A helical minibinder against a Jatrophihabitans cupin

This site asks a binder to cover greasy side chains while satisfying the polar groups among them. The target, a cupin domain-containing protein from Jatrophihabitans, presents a strand running from I117 to H120, a neighbouring M54, and loops bearing prolines, glutamates and available backbone groups.

Target sequence: MRIIHGSGMSTIMASPANFTGRVWRTDYLQPPDLDHLAGSKFLYEPGARSFWHMHEREQAIVGVYGNGLVSWEGLQVPAELRAGDWWHVEPGVPHWHGASPTSAFAHLAVTAGGPTIWLHEVSESDYRASPPTGHDADSPA

Starting binder, 72 residues: SEEERAALLAELRELYSEFVEQAADAKAFIKKLGEKAGGEKRERYAKILERQMKWSAEVIERLERGIEKLAQ

The predicted pose of the binder on its target:
Amino acid sequence: MRIIHGSGMSTIMASPANFTGRVWRTDYLQPPDLDHLAGSKFLYEPGARSFWHMHEREQAIVGVYGNGLVSWEGLQVPAELRAGDWWHVEPGVPHWHGASPTSAFAHLAVTAGGPTIWLHEVSESDYRASPPTGHDADSPA
Amino acid sequence: SEEERAALLAELRELYSEFVEQAADAKAFIKKLGEKAGGEKRERYAKILERQMKWSAEVIERLERGIEKLAQ
């Protein structure tokens, strides 16, 4: 059992193979193999987002700063993920997450192990497919 | 400059290798998910795989052309 002190961890730019725009990641839980938890923090500049991807196992995404946009297979338009919100990501479900076009966003990601499977880039049209200006009760939290 | 060209070429080669490896991993994993899944889920994973393979092939082809052009 150990405490991992965040102040000692390096932040690197996330790969452009997996992210659109400037995204910075800090890896806190760096497992020796795919049978252990992986834990990271991601910081998105405005307009930046991940590609579509999925995980072999469960993931928790927790908003830390700003307002994010998220989506998953079957969702019509991106949903908002705010600081303090928790998002349970199911295994084998394609999804993406990122910042809004006008503000930065940061979140934690803890994955129950297993690989991340990268799919394809999120197009500008899909990224900007926002709900109507009115409040919509069907928007996920 | 020649230094800028060399740095860009190195970046493209690294991206190329990363995309090739990721495509192979995705293909193997999605196929495994489809084999374990039944009914409608199996067909969904087949469509996901087809889309991923098409996209990966397009990206890899573009990277190959870019690398070839810069290497001349």
């Amino acid at each position: 059992m150990r405490i991992i002190h965040g102040s000692g961890m390096s932040t690197i730019m996330a790969s452009p193979a997996n992210f659109t725009g400037r995204v910075w990641r800090t890896d806190y839980l760096q497992p020796p193999d795919l049978d252990h938890l992986a834990g990271s923090k991601f910081l998105y500049e405005p307009g930046a987002r991940s590609f579509w991807h999925m995980h072999e196992r469960e993931q928790a995404i927790v908003g830390v700063y700003g307002n994010g946009l998220v989506s998953w297979e079957g969702l019509q338009v991106p949903a908002e993920l705010r600081a303090g919100d928790w998002w349970h990501v199911e295994p084998g479900v394609p999804h993406w997450h990122g910042a809004s076009p006008t503000s930065a966003f940061a979140h934690l990601a803890v994955t129950a192990g297993g690989p991340t499977i990268w799919l394809h880039e999120v197009s500008e049209s899909d990224y900007r497919a926002s709900p109507p200006t009115g409040h919509d009760a069907d928007s996920p939290a | 400059s020649e230094e800028e060209r060399a740095a860009l070429l190195a970046e493209l080669r690294e991206l190329y290798s990363e995309f090739v490896e990721q495509a192979a991993d995705a293909k193997a994993f999605i196929k495994k998910l489809g084999e374990k899944a039944g009914g409608e889920k199996r067909e969904r994973y087949a469509k996901i795989l087809e889309r991923q393979m098409k996209w990966s092939a397009e990206v890899i082809e573009r990277l190959e052309r870019g690398i070839e052009k810069l290497a001349q």

The binder meets the site with two helices, and each mutant is compared with the working design, the best one so far. All structures and effects on binding described here come from computation, not experiment.

F29L with L33G is predicted to be very harmful, leaving no reliable pose. Binder F29 lies against target M54, E56, P115 and I117, while L33 grazes target M54 and G92. The pair removes hydrophobic surface and puts a flexible glycine into helix 1; either could be responsible.

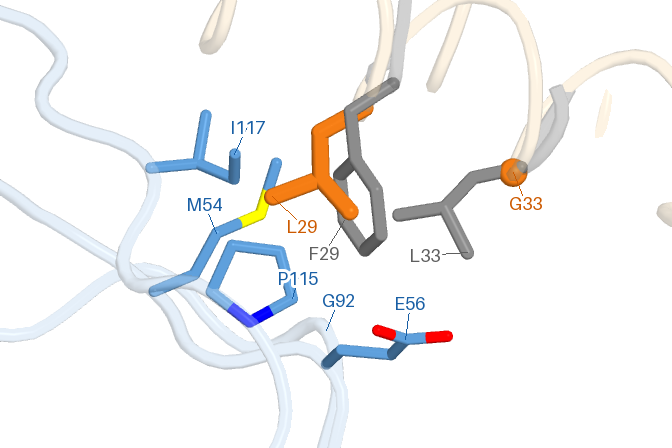
F29L and L33G on the earlier pose near target M54, G92 and I117, with old side chains gray, new ones orange and target residues blue. These views use one predicted model apiece and draw its polar contacts as dashes; a bond that most other predictions lack is treated as absent in the text.

Q22F with R51Y is also predicted to be severely harmful. Binder Q22 hydrogen-bonds to target N18 and rests on target W118, and binder R51 leans on target H120. Phenylalanine cannot keep that hydrogen bond, but with no dependable model of the complex, the two replacements cannot be judged separately.

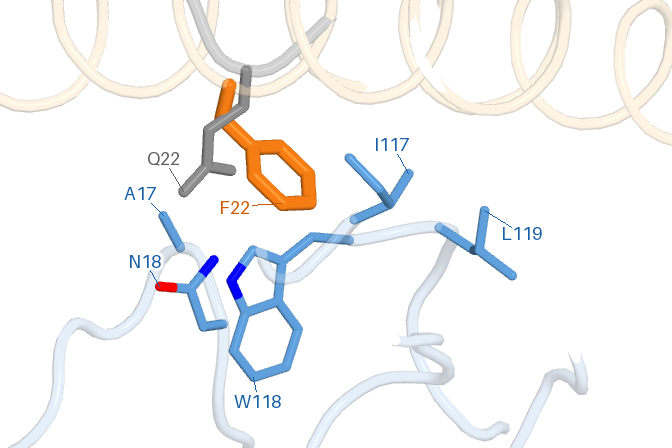
Q22F on the earlier pose, near target N18 and W118.

Q22N alone is predicted to be helpful, and becomes the working design. Asparagine keeps both the hydrogen bond to target N18 and the contact with target W118. The shorter amide may have less freedom to lose on binding, though the unchanged contacts do not explain the gain.

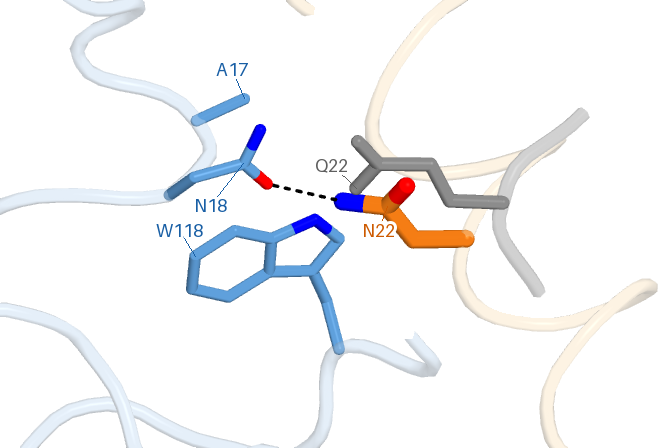
Q22N beside target A17, N18 and W118.

For A26M, the predicted effect is strongly harmful. The alanine only brushes target I117 and W118. Methionine settles against I117, but the binder shifts, and N22 leaves target W118 while I48 leaves target P94. There is probably too little room here for a long side chain.

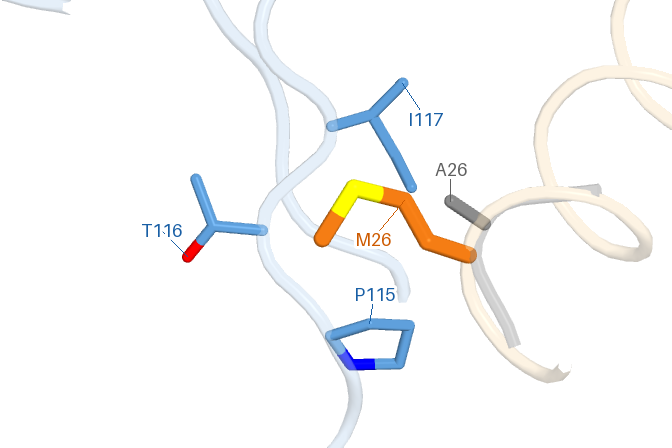
A26M near target P115 and I117, with the old binder laid onto the new pose.

N22Y with W55Y is predicted to be very harmful, and yields no trustworthy pose. The amide that bonds to target N18 is gone, as is the binder's indole spanning target F51, L119, H120 and E121. Tyrosine may be too large at the first position, too small at the second, or both.

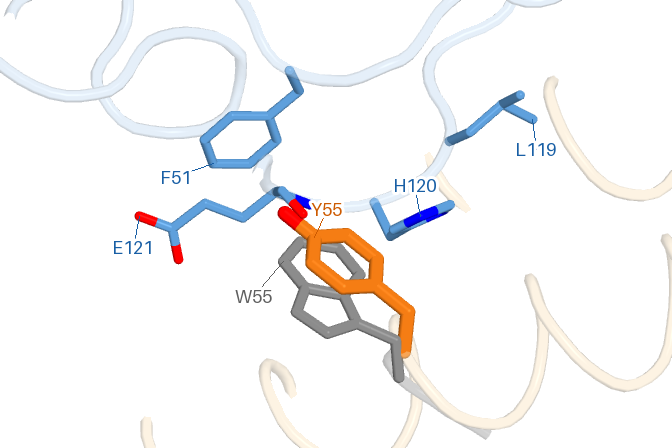
W55Y on the earlier pose, among target F51, L119, H120 and E121.

N22F with A26S likewise comes out as highly harmful in the prediction, with no settled placement. Phenylalanine gives up the bond to target N18, and serine brings a hydroxyl next to target I117 and W118. Every aromatic at binder position 22 has fared badly, though always alongside another replacement.

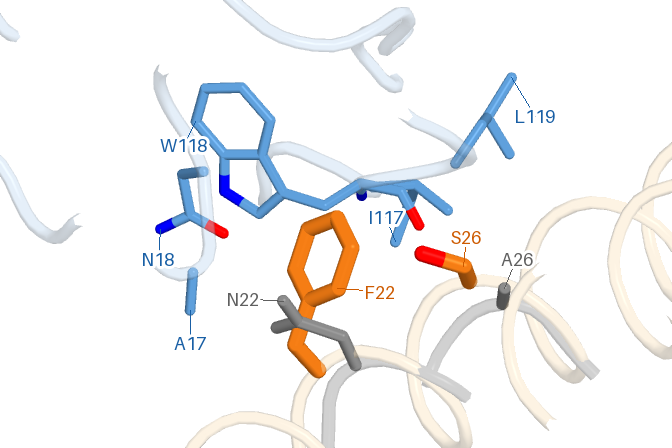
N22F and A26S on the earlier pose, near target N18, I117 and W118.

E18R is predicted to be harmful, though less drastically. Arginine still touches target A17 but loses the glutamate's hydrogen bond to target S15. In helix 2, I48 comes off target L119, and Q52 trades the backbone of target W118 and L119 for that of H120. The carboxylate may help hold the whole binder in register.

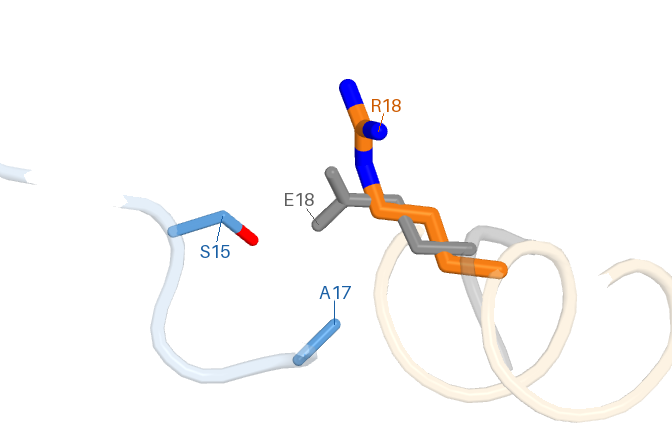
E18R beside target S15 and A17.

E21D is predicted to be harmless and is not kept. Neither acid makes lasting contact with the target, so shortening this side chain while preserving its charge leaves little for the interface to notice.

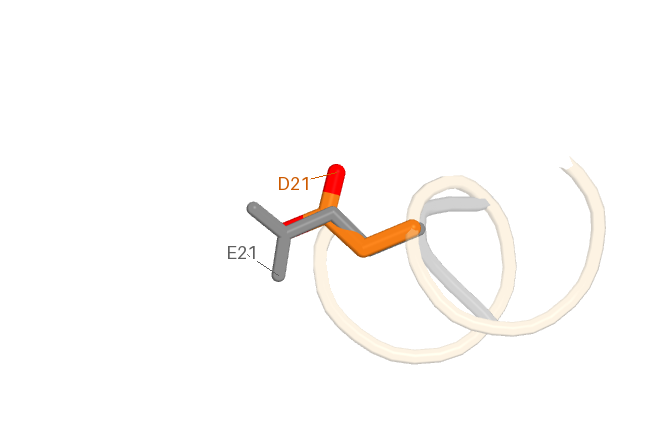
E21D, with no target residue close enough to draw.

Together, A10E and K32R are harmless by prediction, and the working design stands. Binder position 10 stays clear of the target either way. At position 32, arginine just reaches target E56, where lysine had no steady partner, apparently too light a touch to matter.

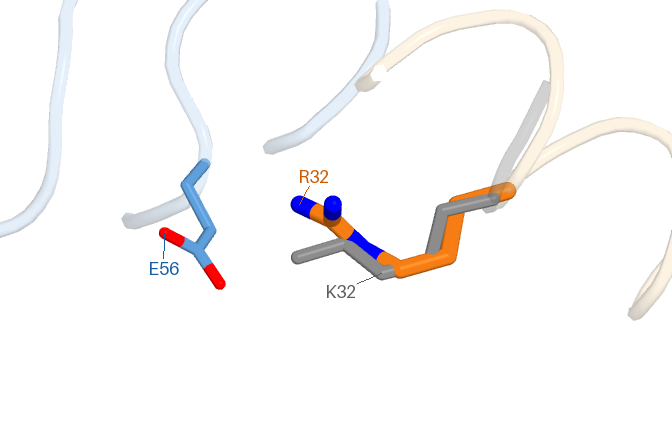
K32R near target E56.

F29Y with K47R is also predicted to be harmless, and is set aside. In the working design, F29 contacts target M54, E56 and I117; tyrosine keeps I117 and otherwise lies on target P115. The ring seems able to sit in more than one way. Neither residue at binder position 47 engages the target steadily.

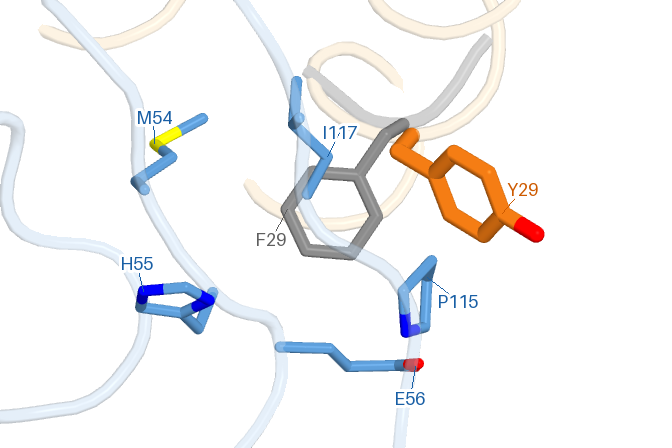
F29Y among target M54, E56, P115 and I117.

The prediction for L33Q with I48E is sharply harmful. Glutamine loses the light contact with target M54 and G92. Binder I48 had covered target P94 and L119, whereas glutamate merely skims L119 and H120. Binder R44 also loses its salt bridge to target E73, and new hydrogen bonds to target N18 and H120 do not compensate. A charge on that greasy patch is a plausible cause, but is not tested alone.

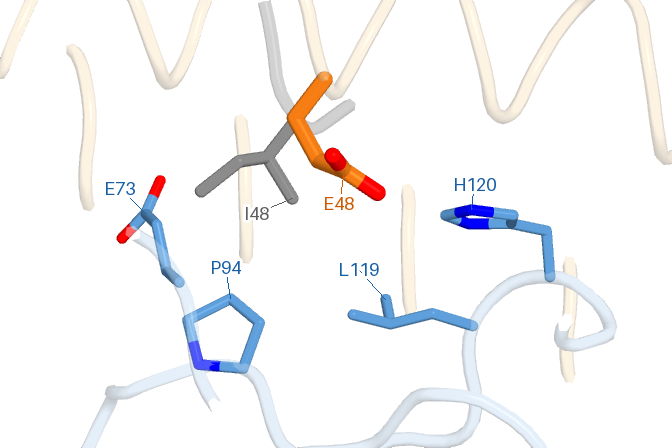
I48E near target E73, P94, L119 and H120.

E18D with F29Q is predicted to be very harmful. The binder adopts a different pose, in which aspartate no longer contacts target S15 or A17 and glutamine bonds to the backbone of target W118. That bond belongs to another arrangement, and is apparently poor payment for losing both the glutamate's reach and the ring.

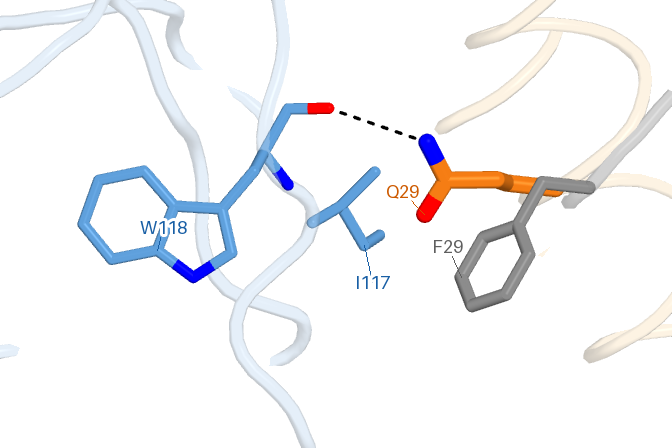
F29Q near target I117 and W118, with the old binder laid onto the new pose.

On its own, E18P is predicted to be strongly harmful. Proline holds neither target S15 nor A17, and binder I48 and Q52 again lose their usual grip on the target strand. It presumably does worse than arginine because it also gives up A17 and, lacking a backbone NH, strains the helix.

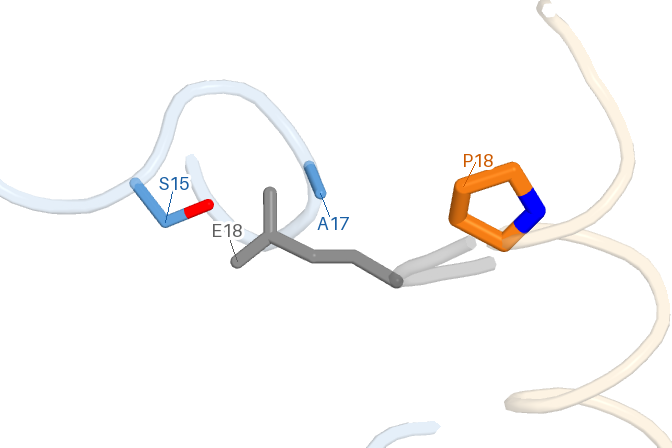
E18P beside target S15 and A17.

K32R, now alone, is predicted to be harmless and is not carried forward. This time arginine forms a salt bridge with target E56, which lysine did not. The bridge brings no evident gain, perhaps because water already serves both charges well.

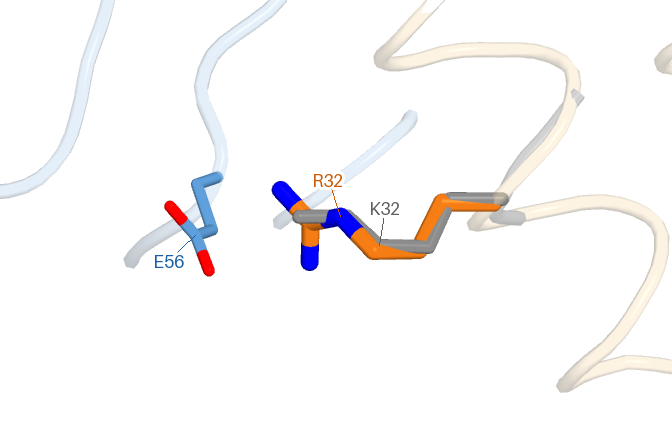
K32R with target E56.

L33V with R44F is predicted to be severely harmful, and no convincing complex emerges. Phenylalanine cannot replace the salt bridge from binder R44 to target E73. Valine, shorter than the leucine near target M54 and G92, is also less suited to a helix, so the cause remains open.

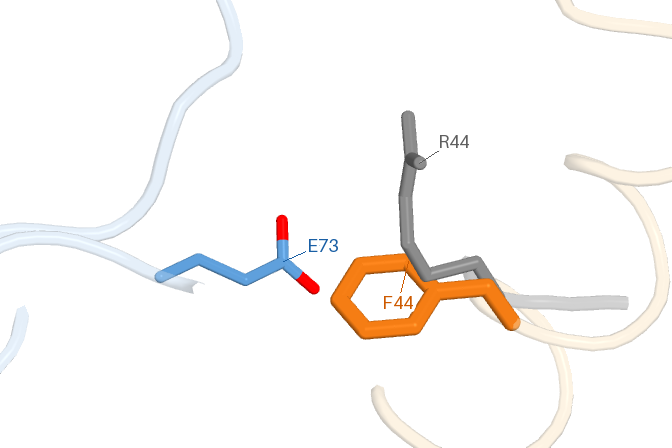
R44F on the earlier pose, near target E73.

R51Y with W55K is again very harmful in the prediction, with no credible pose. Binder position 51 loses the arginine lying on target H120. Lysine at position 55 might complement target E121, but offers little of the broad surface that tryptophan lays over target F51 and L119. Neither replacement is isolated.

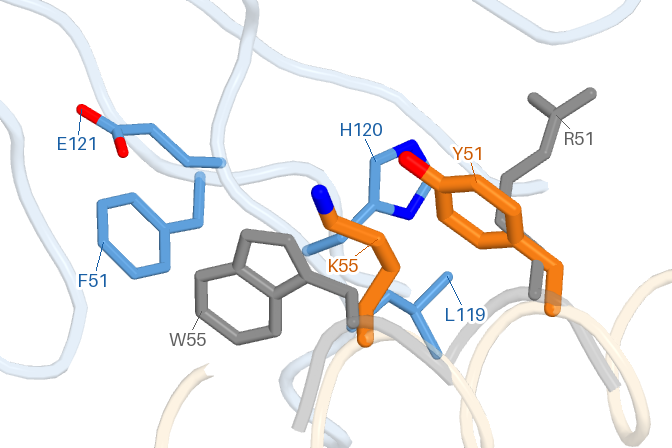
W55K and R51Y on the earlier pose, near target F51, L119, H120 and E121.

Combining F29Y with Q52H is predicted to be highly harmful. Tyrosine keeps the phenylalanine's contacts with target M54, E56 and I117. Histidine still touches target L119 but loses the glutamine's hydrogen bonds to the backbone of W118 and L119, and binder I48 slips off L119. Since F29Y was tolerated in another pairing, Q52H is the likelier cause: a rigid ring may not reach the strand as the amide does.

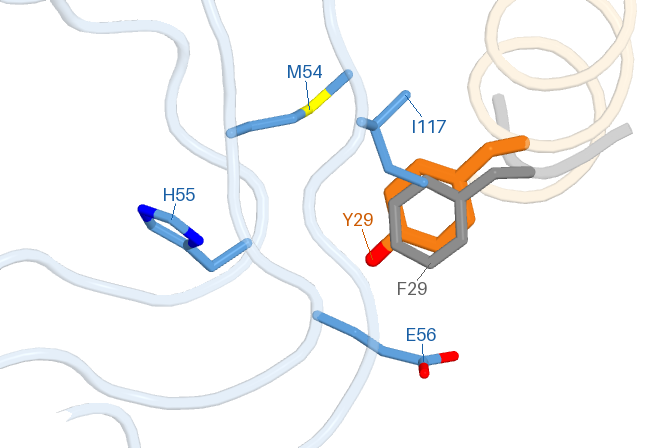
F29Y near target M54, E56 and I117.

Y45F is predicted to be harmless, and tyrosine stays. Removing the hydroxyl ends its hydrogen bond to the backbone of target G92, which the ring now only grazes. Binder R44 picks up a bond to that same backbone, which may cover the loss.

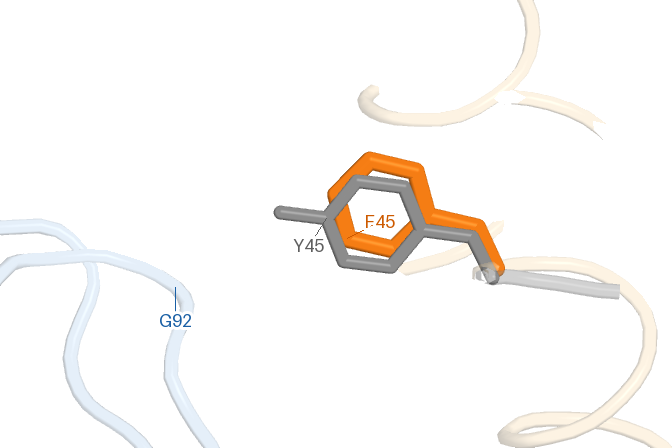
Y45F beside target G92.

A28K with K47R is predicted to be helpful, and both enter the working design. Neither position contacts the target steadily, before or after. Elsewhere, binder K32 forms a salt bridge with target E56, I30 gains target I117, and F29 moves from target M54 and E56 to P115. The benefit seems indirect; these contacts do not establish its cause, and neither replacement is tested alone.

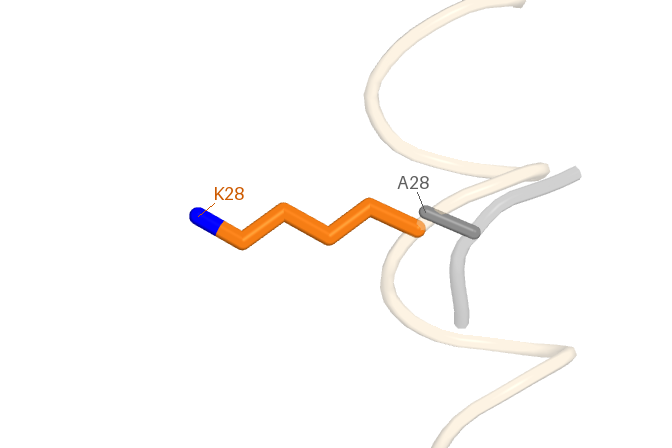
A28K, with no target residue close enough to draw.

The best design overall therefore carries Q22N, A28K and K47R. It is predicted to bind far better than the start, with a confidently modelled interface.

Final sequence: SEEERAALLAELRELYSEFVENAADAKKFIKKLGEKAGGEKRERYARILERQMKWSAEVIERLERGIEKLAQ

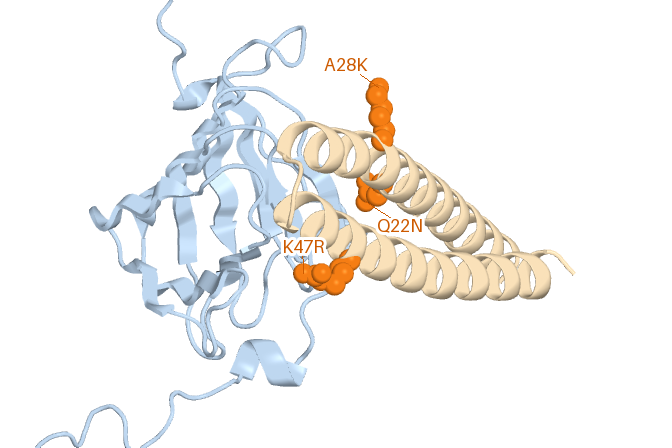
The final complex, with the target pale blue, the binder pale orange and side chains that differ from the start as orange spheres.

Against this target, the predictions favor broad nonpolar coverage held in place by a few polar side chains. On binder helix 1, that means glutamate at 18 for target S15, a short amide at 22 for target N18 and W118, a small residue at 26, and an aromatic at 29 beside I30, covering target M54, P115 and I117. Binder L15 and F19 cover target P16, A17 and F51, though neither was varied.

On helix 2, they favor keeping arginine at 44 for target E73, a ring at 45 near target G92, a hydrophobe at 48 over target P94 and L119, glutamine at 52 for the strand backbone, and R51 and W55 around target H120. Much of that evidence comes from paired replacements, so it is less certain. Lysine or arginine serves at binder position 32. The clearest things to avoid are bulk at 26 and proline or arginine at 18; aromatics at 22, a charge at 48 and smaller residues at 55 are also suspect.